The target was a bacterial DUF3310 domain-containing protein.

Target sequence: MDEEKTDMVNHPSHYTACRIVLEPVAATELLPHPLASAVEYVLRSPYKGSEKQDLEKAVWWLKRFRDVAMYRLPHYDNSYGLCETAGVHLQLFCWRFPLLSGLCKLRPDGFVIEAEAVTEVIERIGTRINGLNSQEKAHDNNA

Starting minibinder sequence: GLSKEQKQEIIAEILDALIDGQTFDAKDLKKEYERLLKIGFKIADKVEDEEDREYLKEEVRELAKTILLLVRIDFEKTGKNLSGIEFRV

Here is the predicted structure of the unmutated complex.
Amino acid sequence: MDEEKTDMVNHPSHYTACRIVLEPVAATELLPHPLASAVEYVLRSPYKGSEKQDLEKAVWWLKRFRDVAMYRLPHYDNSYGLCETAGVHLQLFCWRFPLLSGLCKLRPDGFVIEAEAVTEVIERIGTRINGLNSQEKAHDNNA
Amino acid sequence: GLSKEQKQEIIAEILDALIDGQTFDAKDLKKEYERLLKIGFKIADKVEDEEDREYLKEEVRELAKTILLLVRIDFEKTGKNLSGIEFRV
């Protein structure tokens, strides 16, 4: 008789079973500082009561990364290559937080951040900032 | 069709459905992949426009592959899942 209990075998132990919780530090800890800073500001912007200011800081850091830091790092064809662990975490956050959509891409040679993708994210955040300015202006007029 | 922003919001909803409260068996990633596709495709199938629906299904496949790549990386490096799970010694 098979003494291996089907439930025990088919219910993996805590050593083979896992859960995923998207922690902000996992998205940023393996990124260059300017990129990590930008991502952090985007991720906290809905929750800190200063969304516009956080997004403005995120834009500043994205521009710093795109225009300066990336070219001081190993790079190719206006793209910065991520290690697999950093890329996987960042890509999950890019799907979870639409402002970051498209920042990270998986290519045959690994996860990359293209300068053009950074520009698209900057523009999307800029659109959001403009929307916040319009909301703030309407509120002030009604007050 | 759906706007780009609407599609991205649906993708975020799908990601949450694929990972929130879910447990993954690192020893049977093929079975887990098929399970994730069923969950994600059920959400994508609610979208009426065929072009948008097929776009979302391709994103579901990429989501599922990336999720299971993370599961694989954590398991292979330590024999334990370190992502989002506190390991007690």

All structures and binding changes described here were predicted computationally, and none was observed in an experiment.

## Variant 1

The predicted binding call for Glu9→Met/Phe75→Glu was essentially no change. In binder helix 1, Met9 only grazed target Pro98, where the glutamate had made no stable contact. In helix 3, Glu75 gave up the phenylalanine's faint contacts with target Tyr15 and Thr16. Both positions appeared peripheral, and the starting design remained the running best.

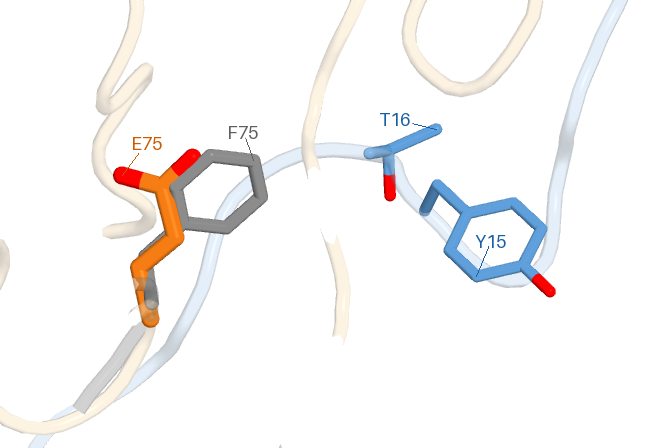
Phe75→Glu near target Tyr15 and Thr16, with the old side chain gray, the new one orange and target residues blue. Dashes in these pictures mark polar contacts in a single prediction; the text follows the consensus of the predictions, so the two can differ.

## Variant 2

On a quick pass, Leu69→His/Asn81→Glu seemed to hurt predicted binding. His69 in binder helix 3 kept the leucine's contacts with target Glu84, Val88 and Phe111 and added a hydrogen bond to that glutamate. Binder loop position 81 had no stable contact before or after. The binder shifted, and its Thr66 left target Val88. The new hydrogen bond did not secure a gain, and the pair was dropped.

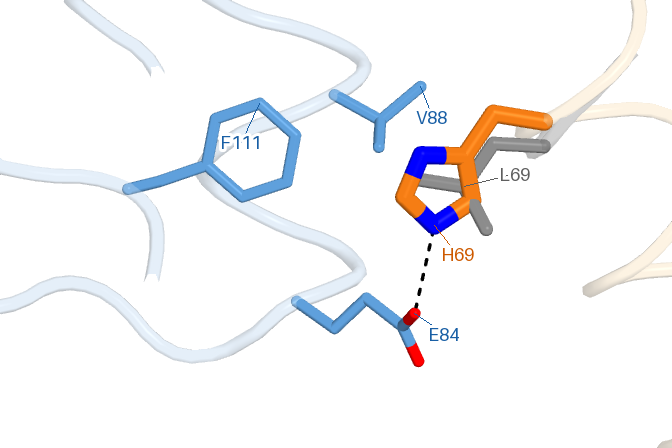
Leu69→His beside target Glu84, Val88 and Phe111.

## Variant 3

Asp16→His/Asp25→Phe, compared with the running best, was predicted to reduce affinity. Asp16 in binder helix 1 had formed a salt bridge with target Arg96, which histidine scarcely reached. Binder loop position 25 traded a faint contact with target Thr16 for packing against Ala17. Losing the charge pair was a plausible cause, though it was not isolated. Neither replacement was kept.

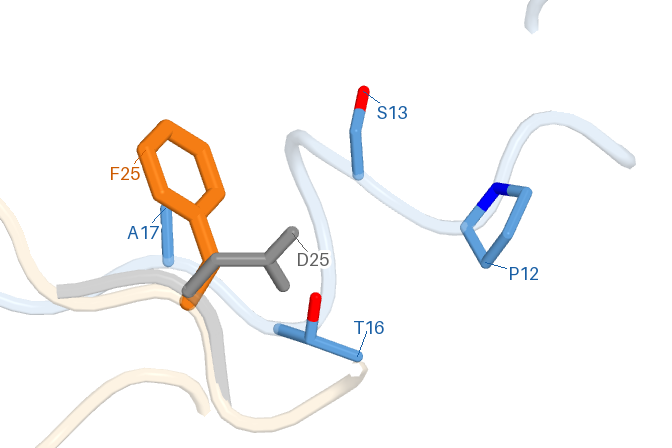
Asp25→Phe with target Pro12, Ser13, Thr16 and Ala17.

## Variant 4

Carrying Leu63→Met, the binder was improved in modelled binding relative to the running best. Both side chains at this helix 3 position lay against target Trp95. The binder settled differently, bringing its Ile67 onto target Ile20 and taking its Leu69 off target Phe111. The longer, more flexible methionine may have fitted the broad indole ring better than branched leucine. This variant became the running best.

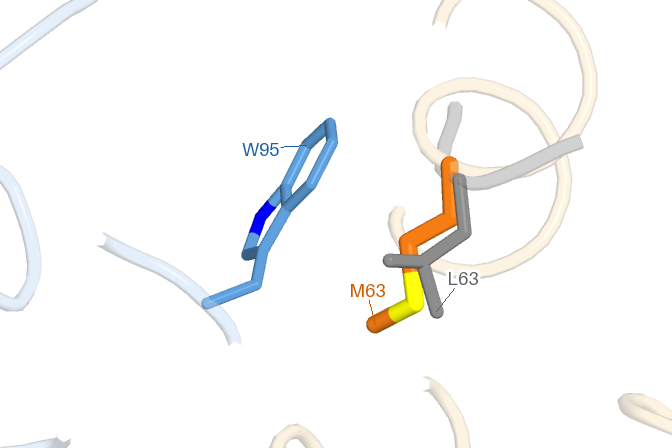
Leu63→Met against target Trp95.

## Variant 5

Variant Phe24→Tyr/Thr66→Val behaved as an improved binder in the predictions. Val66 in binder helix 3 retained the threonine's contacts with target Val88, Gln91, Leu92 and Trp95 and added Phe111. Exchanging a hydroxyl for a methyl plausibly suited this largely nonpolar patch. Binder loop residue Phe24 had touched target Ile20 and made a backbone hydrogen bond with Cys18, whereas Tyr24 held no stable contact.

The binder repositioned, and its Asn81 and Leu82 took over target Cys18 and Ile20, respectively. Its C-terminal segment lay along the target strand, while helix 1 lost some packing against target Leu92 and Arg96. Neither replacement could be credited alone, and both joined Met63 in the running best.

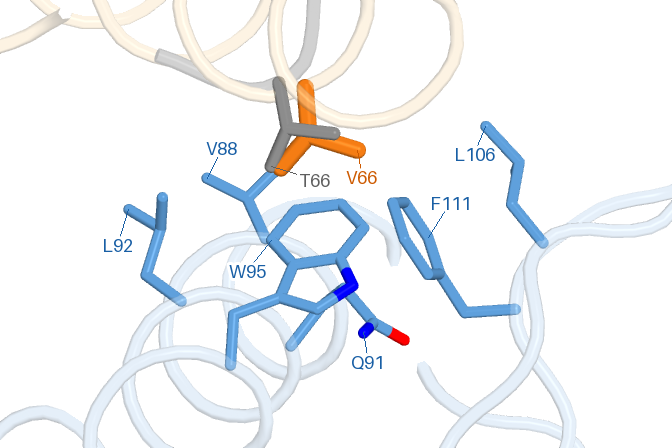
Thr66→Val among target Val88, Gln91, Leu92, Trp95, Leu106 and Phe111.

## Variant 6

Model output for Glu62→Gln showed essentially unaltered binding. Both side chains rested against target Trp95 from binder helix 3, suggesting that this contact did not depend on the negative charge. The running best kept Glu62.

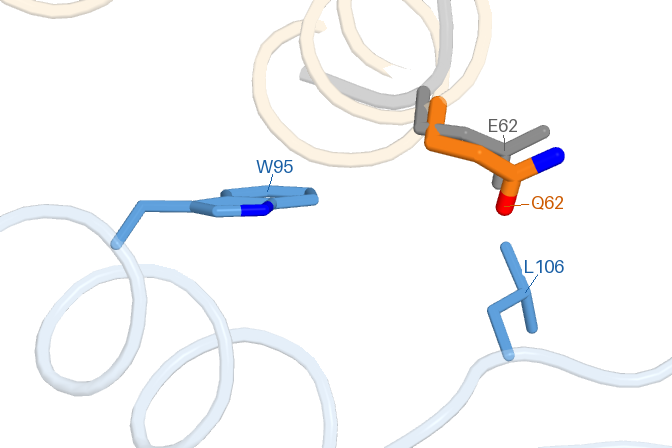
Glu62→Gln near target Trp95 and Leu106.

## Variant 7

The computed binding call for Leu69→Phe was a loss. The leucine had contacted target Val88 and Phe111, whereas the phenylalanine met Glu84 and Val88. The binder moved, separating its Val66 from target Gln91 and Phe111 and its Ile73 from target Glu84. The rigid ring probably disturbed the seating of helix 3, and renewed helix 1 packing did not compensate. Leu69 stayed.

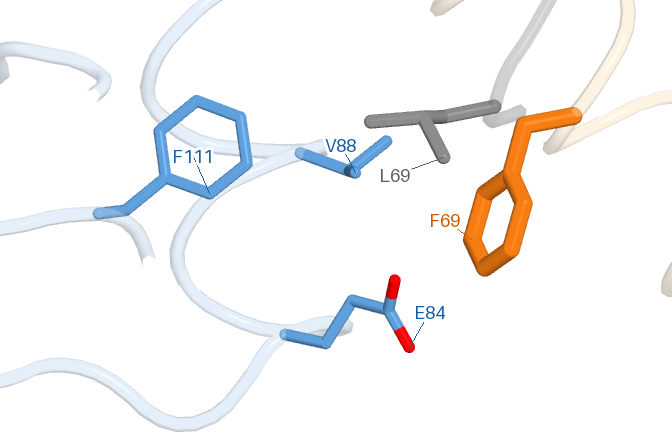
Leu69→Phe with target Glu84, Val88 and Phe111.

## Variant 8

At first pass, Ala12→Lys/Val89→Phe seemed binding-neutral in the model. In binder helix 1, Ala12 had brushed target Trp95, and lysine placed a like charge near target Arg96. At the binder's C terminus, Phe89 kept target Tyr47 and Phe97 but exchanged Pro24 and Leu43 for Phe93 and Arg96. Either both replacements were tolerated or their effects cancelled. Neither was carried forward.

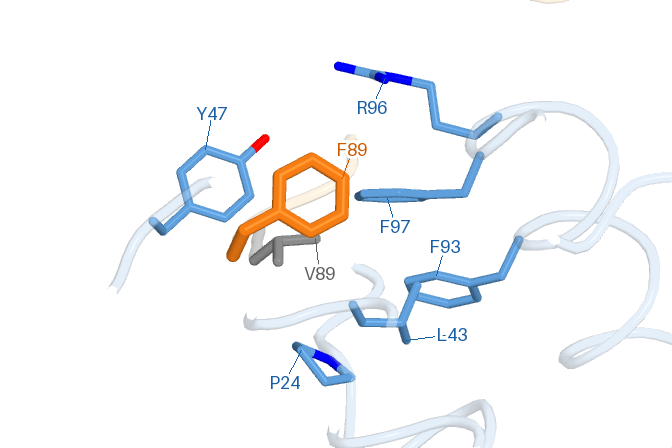
Val89→Phe among target Pro24, Leu43, Tyr47, Phe93, Arg96 and Phe97.

## Variant 9

Gln8→Ala/Ser83→Gly was predicted to roughly preserve the affinity of the running best. Ala8 in binder helix 1 still touched target Pro98 but lost the packing and hydrogen bond to Ser101. In the binder's C-terminal loop, Gly83 lost contact with target Ala17 but kept the backbone hydrogen bond to Cys18, which needs no side chain. Added helix 1 packing against target Leu92 and Arg96 may have offset the losses. The running best stood.

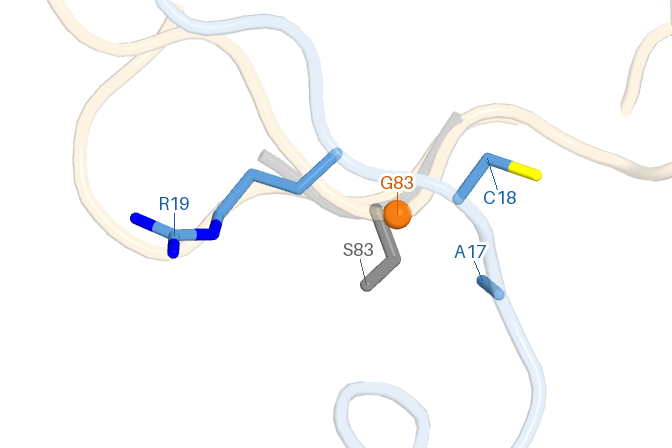
Ser83→Gly beside target Ala17, Cys18 and Arg19.

## Variant 10

With Leu69→Gln, the binder was about unchanged in predicted binding. Glutamine maintained the contacts with target Val88 and Phe111 and added a hydrogen bond to Glu84. A flexible polar side chain apparently fitted here, although the cost of shedding water may have cancelled the value of the bond. It was not adopted.

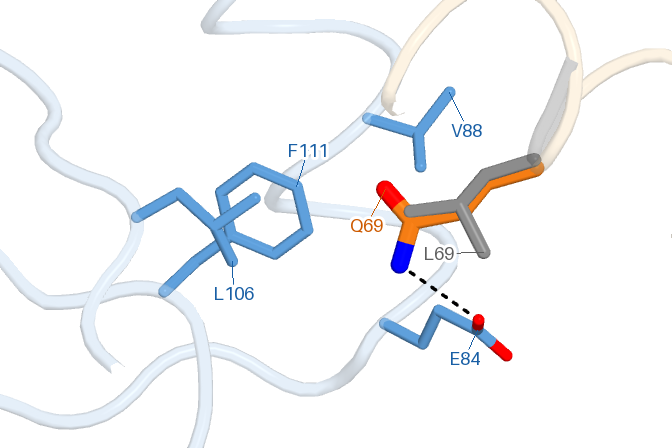
Leu69→Gln near target Glu84, Val88, Leu106 and Phe111.

## Variant 11

Variant Asp16→Ala/Val66→Ile was modelled as a compromised binder. Alanine removed the salt bridge to target Arg96, and the larger isoleucine kept the valine's hydrophobic partners but lost target Gln91. As the binder shifted, its Asn81 and Leu82 released target Cys18 and Ile20. The result echoed the earlier loss on replacing binder Asp16, but crowding at position 66 could also have contributed. Both replacements were discarded.

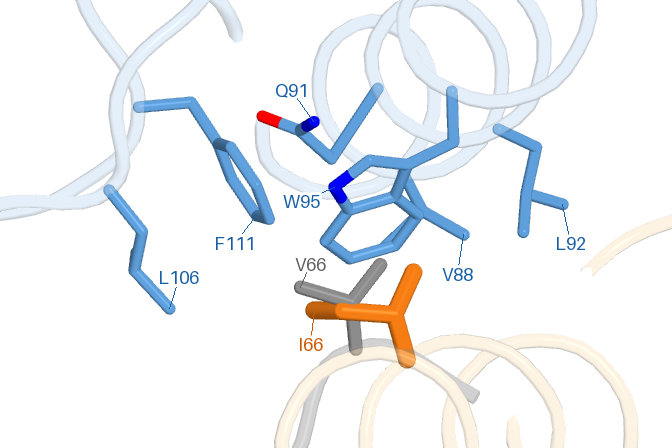
Val66→Ile among target Val88, Gln91, Leu92, Trp95, Leu106 and Phe111.

## Variant 12

For Gly84→Gln, the model returned much the same binding. This binder loop position kept its backbone hydrogen bond with target Ile20, gained another with Cys18 and touched Ala17. Meanwhile, binder Asn81 lost its bond to target Cys18, and binder Ser83 left target Ala17. The loop seemed mainly to redistribute its contacts, and Gly84 was retained.

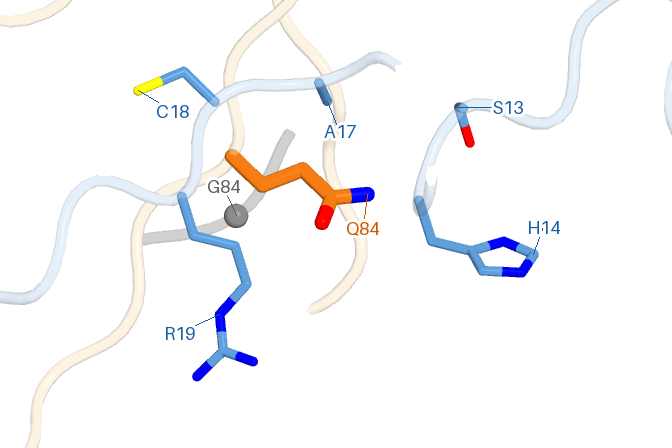
Gly84→Gln with target Ser13, His14, Ala17, Cys18 and Arg19.

## Variant 13

The binding call for Glu59→Asp was a predicted loss. Glu59 in binder helix 3 had hydrogen-bonded to target Trp95, while aspartate, one methylene shorter, made no lasting contact. The binder moved, gaining helix 1 packing but losing loop contacts with target Ala17, Cys18 and Ile20. Because the charge was conserved, reach was the likely requirement. Glu59 stayed.

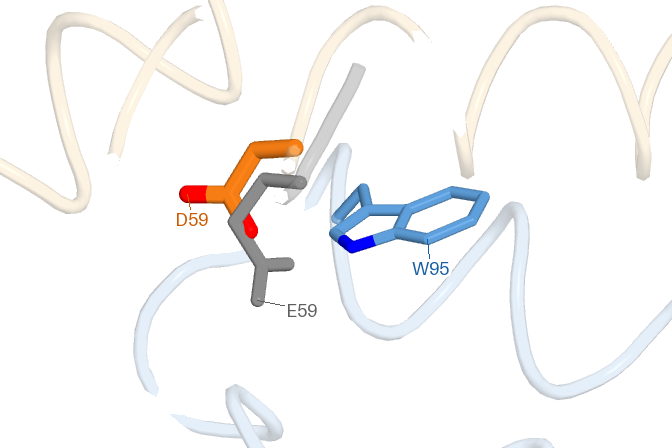
Glu59→Asp near target Trp95.

## Variant 14

A quick look at Gly84→Tyr suggested a neutral effect on computed binding. Tyrosine spread over target His14, Ala17, Cys18 and Arg19, and its backbone bonded to Cys18 as well as the glycine's partner, Ile20. As with glutamine here, binder residues 81 to 83 surrendered contacts, which may explain why the added surface brought no clear benefit. The running best was unchanged.

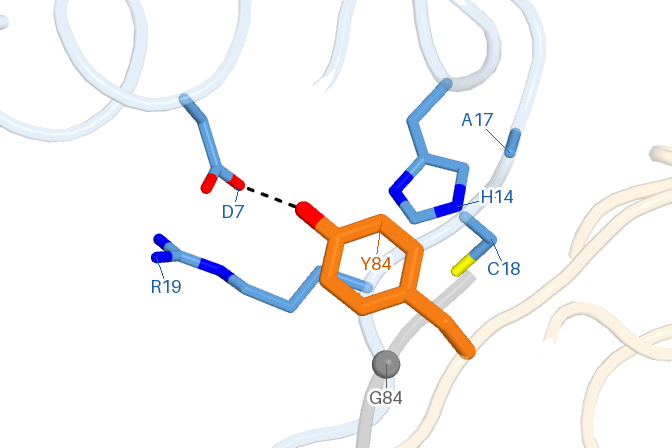
Gly84→Tyr with target Asp7, His14, Ala17, Cys18 and Arg19.

## Variant 15

Leu69→His/Asn81→Tyr, set against the running best, was expected to leave affinity about level. Binder His69 hydrogen-bonded to target Glu84 and kept Val88 but lost Phe111. Binder Tyr81 preserved the backbone bond to target Cys18, added one to Thr16 and lay against Tyr15 and Ala17. These loop contacts might have balanced a cost from histidine, but variant 2 differed in both background and residue 81, so the comparison could not settle it. Neither replacement was kept.

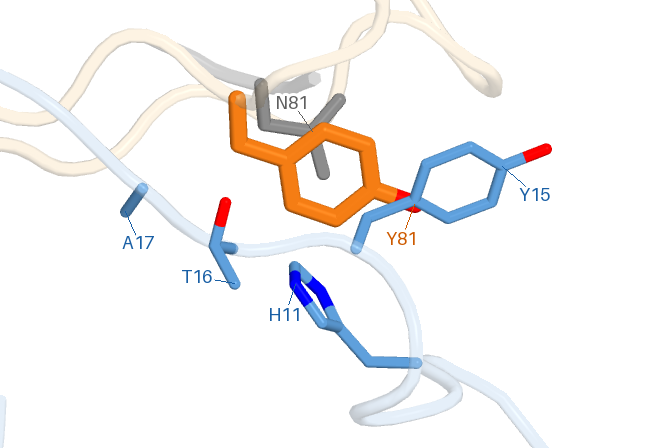
Asn81→Tyr beside target His11, Tyr15, Thr16 and Ala17.

## Variant 16

Carrying Leu15→Asn/Ile67→Val, the binder was impaired in predicted binding. Asn15 in binder helix 1 stayed against target Trp95 and Arg96, adding hydrogen bonds to that arginine and the target Leu92 backbone. Position 67 in helix 3 made only glancing contacts with either side chain. The binder shifted, and its Asn81 and Leu82 lost their target partners. Placing a polar amide where leucine had covered the tryptophan was a plausible but unisolated cause. The pair was dropped.

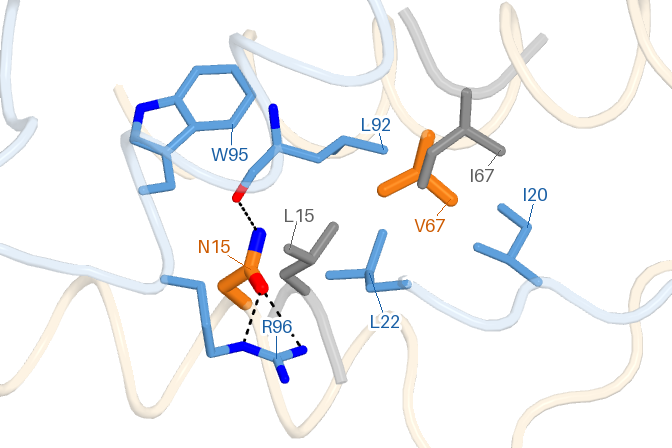
Leu15→Asn/Ile67→Val with target Ile20, Leu22, Leu92, Trp95 and Arg96.

## Variant 17

Variant Val66→Thr/Ser83→Tyr behaved computationally as a weaker binder. Restoring threonine cost the contact with target Phe111, and binder Tyr83 lost the serine's contact with target Ala17 and its backbone bond to Cys18. The binder moved, and backbone bonds from its Asn81 and Gly84 also disappeared. Added polarity in helix 3, bulk in the loop or both could have been responsible. Neither replacement was carried forward.

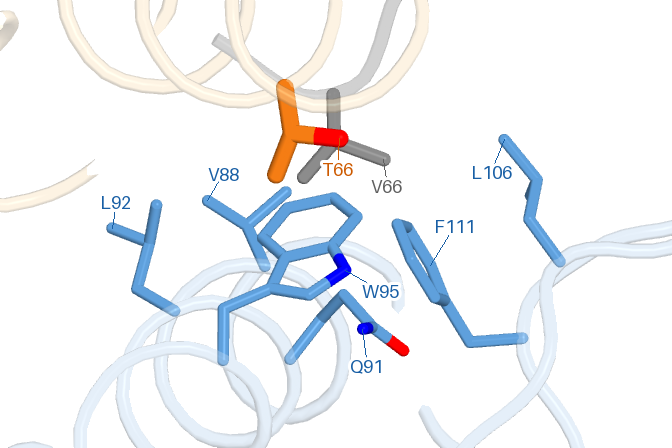
Val66→Thr among target Val88, Gln91, Leu92, Trp95, Leu106 and Phe111.

## The final design

The overall best carried Phe24→Tyr/Leu63→Met/Thr66→Val. It was predicted to bind far better than the starting design, and its interface was modelled with confidence.

Final sequence: GLSKEQKQEIIAEILDALIDGQTYDAKDLKKEYERLLKIGFKIADKVEDEEDREYLKEEVREMAKVILLLVRIDFEKTGKNLSGIEFRV

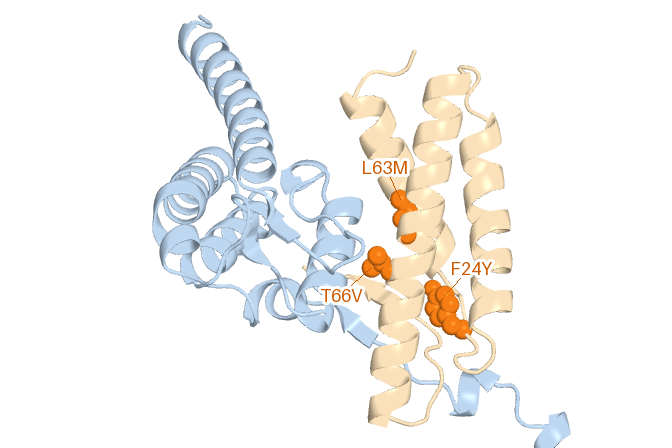
The final complex, with the target pale blue, the binder pale orange and the side chains that differ from the start as orange spheres.

## What the predictions favored

The predictions favored a binder that surrounded target Trp95 and covered the nonpolar patch beside it. Binder Ile11, Leu15, Glu62 and Met63 lay against the tryptophan, with methionine preferred to leucine at 63, and Glu59 was long enough to hydrogen-bond to it. Small, nonpolar Val66 and an acidic Asp16 facing target Arg96 also appeared favorable, although that evidence came only from paired replacements. Binder position 69, over target Val88 and Phe111, accepted leucine or glutamine.

The other main contact was the binder's C-terminal segment, whose backbone paired with target Cys18, Ile20 and Leu22. Binder Leu82, Ile85, Phe87 and Val89 supplied hydrophobic packing, and binder Glu86 formed a salt bridge with target Arg19. Binder position 84 tolerated larger side chains without a clear gain.

In the binder, the predictions argued against shortening Glu59 or placing phenylalanine at 69. With less certainty, they disfavored removing the charge at 16, making 15 polar, using threonine or isoleucine at 66, or putting tyrosine at 83. Extra hydrogen bonds alone did not improve predicted binding, and the gains came in variants that adjusted nonpolar packing around target Trp95.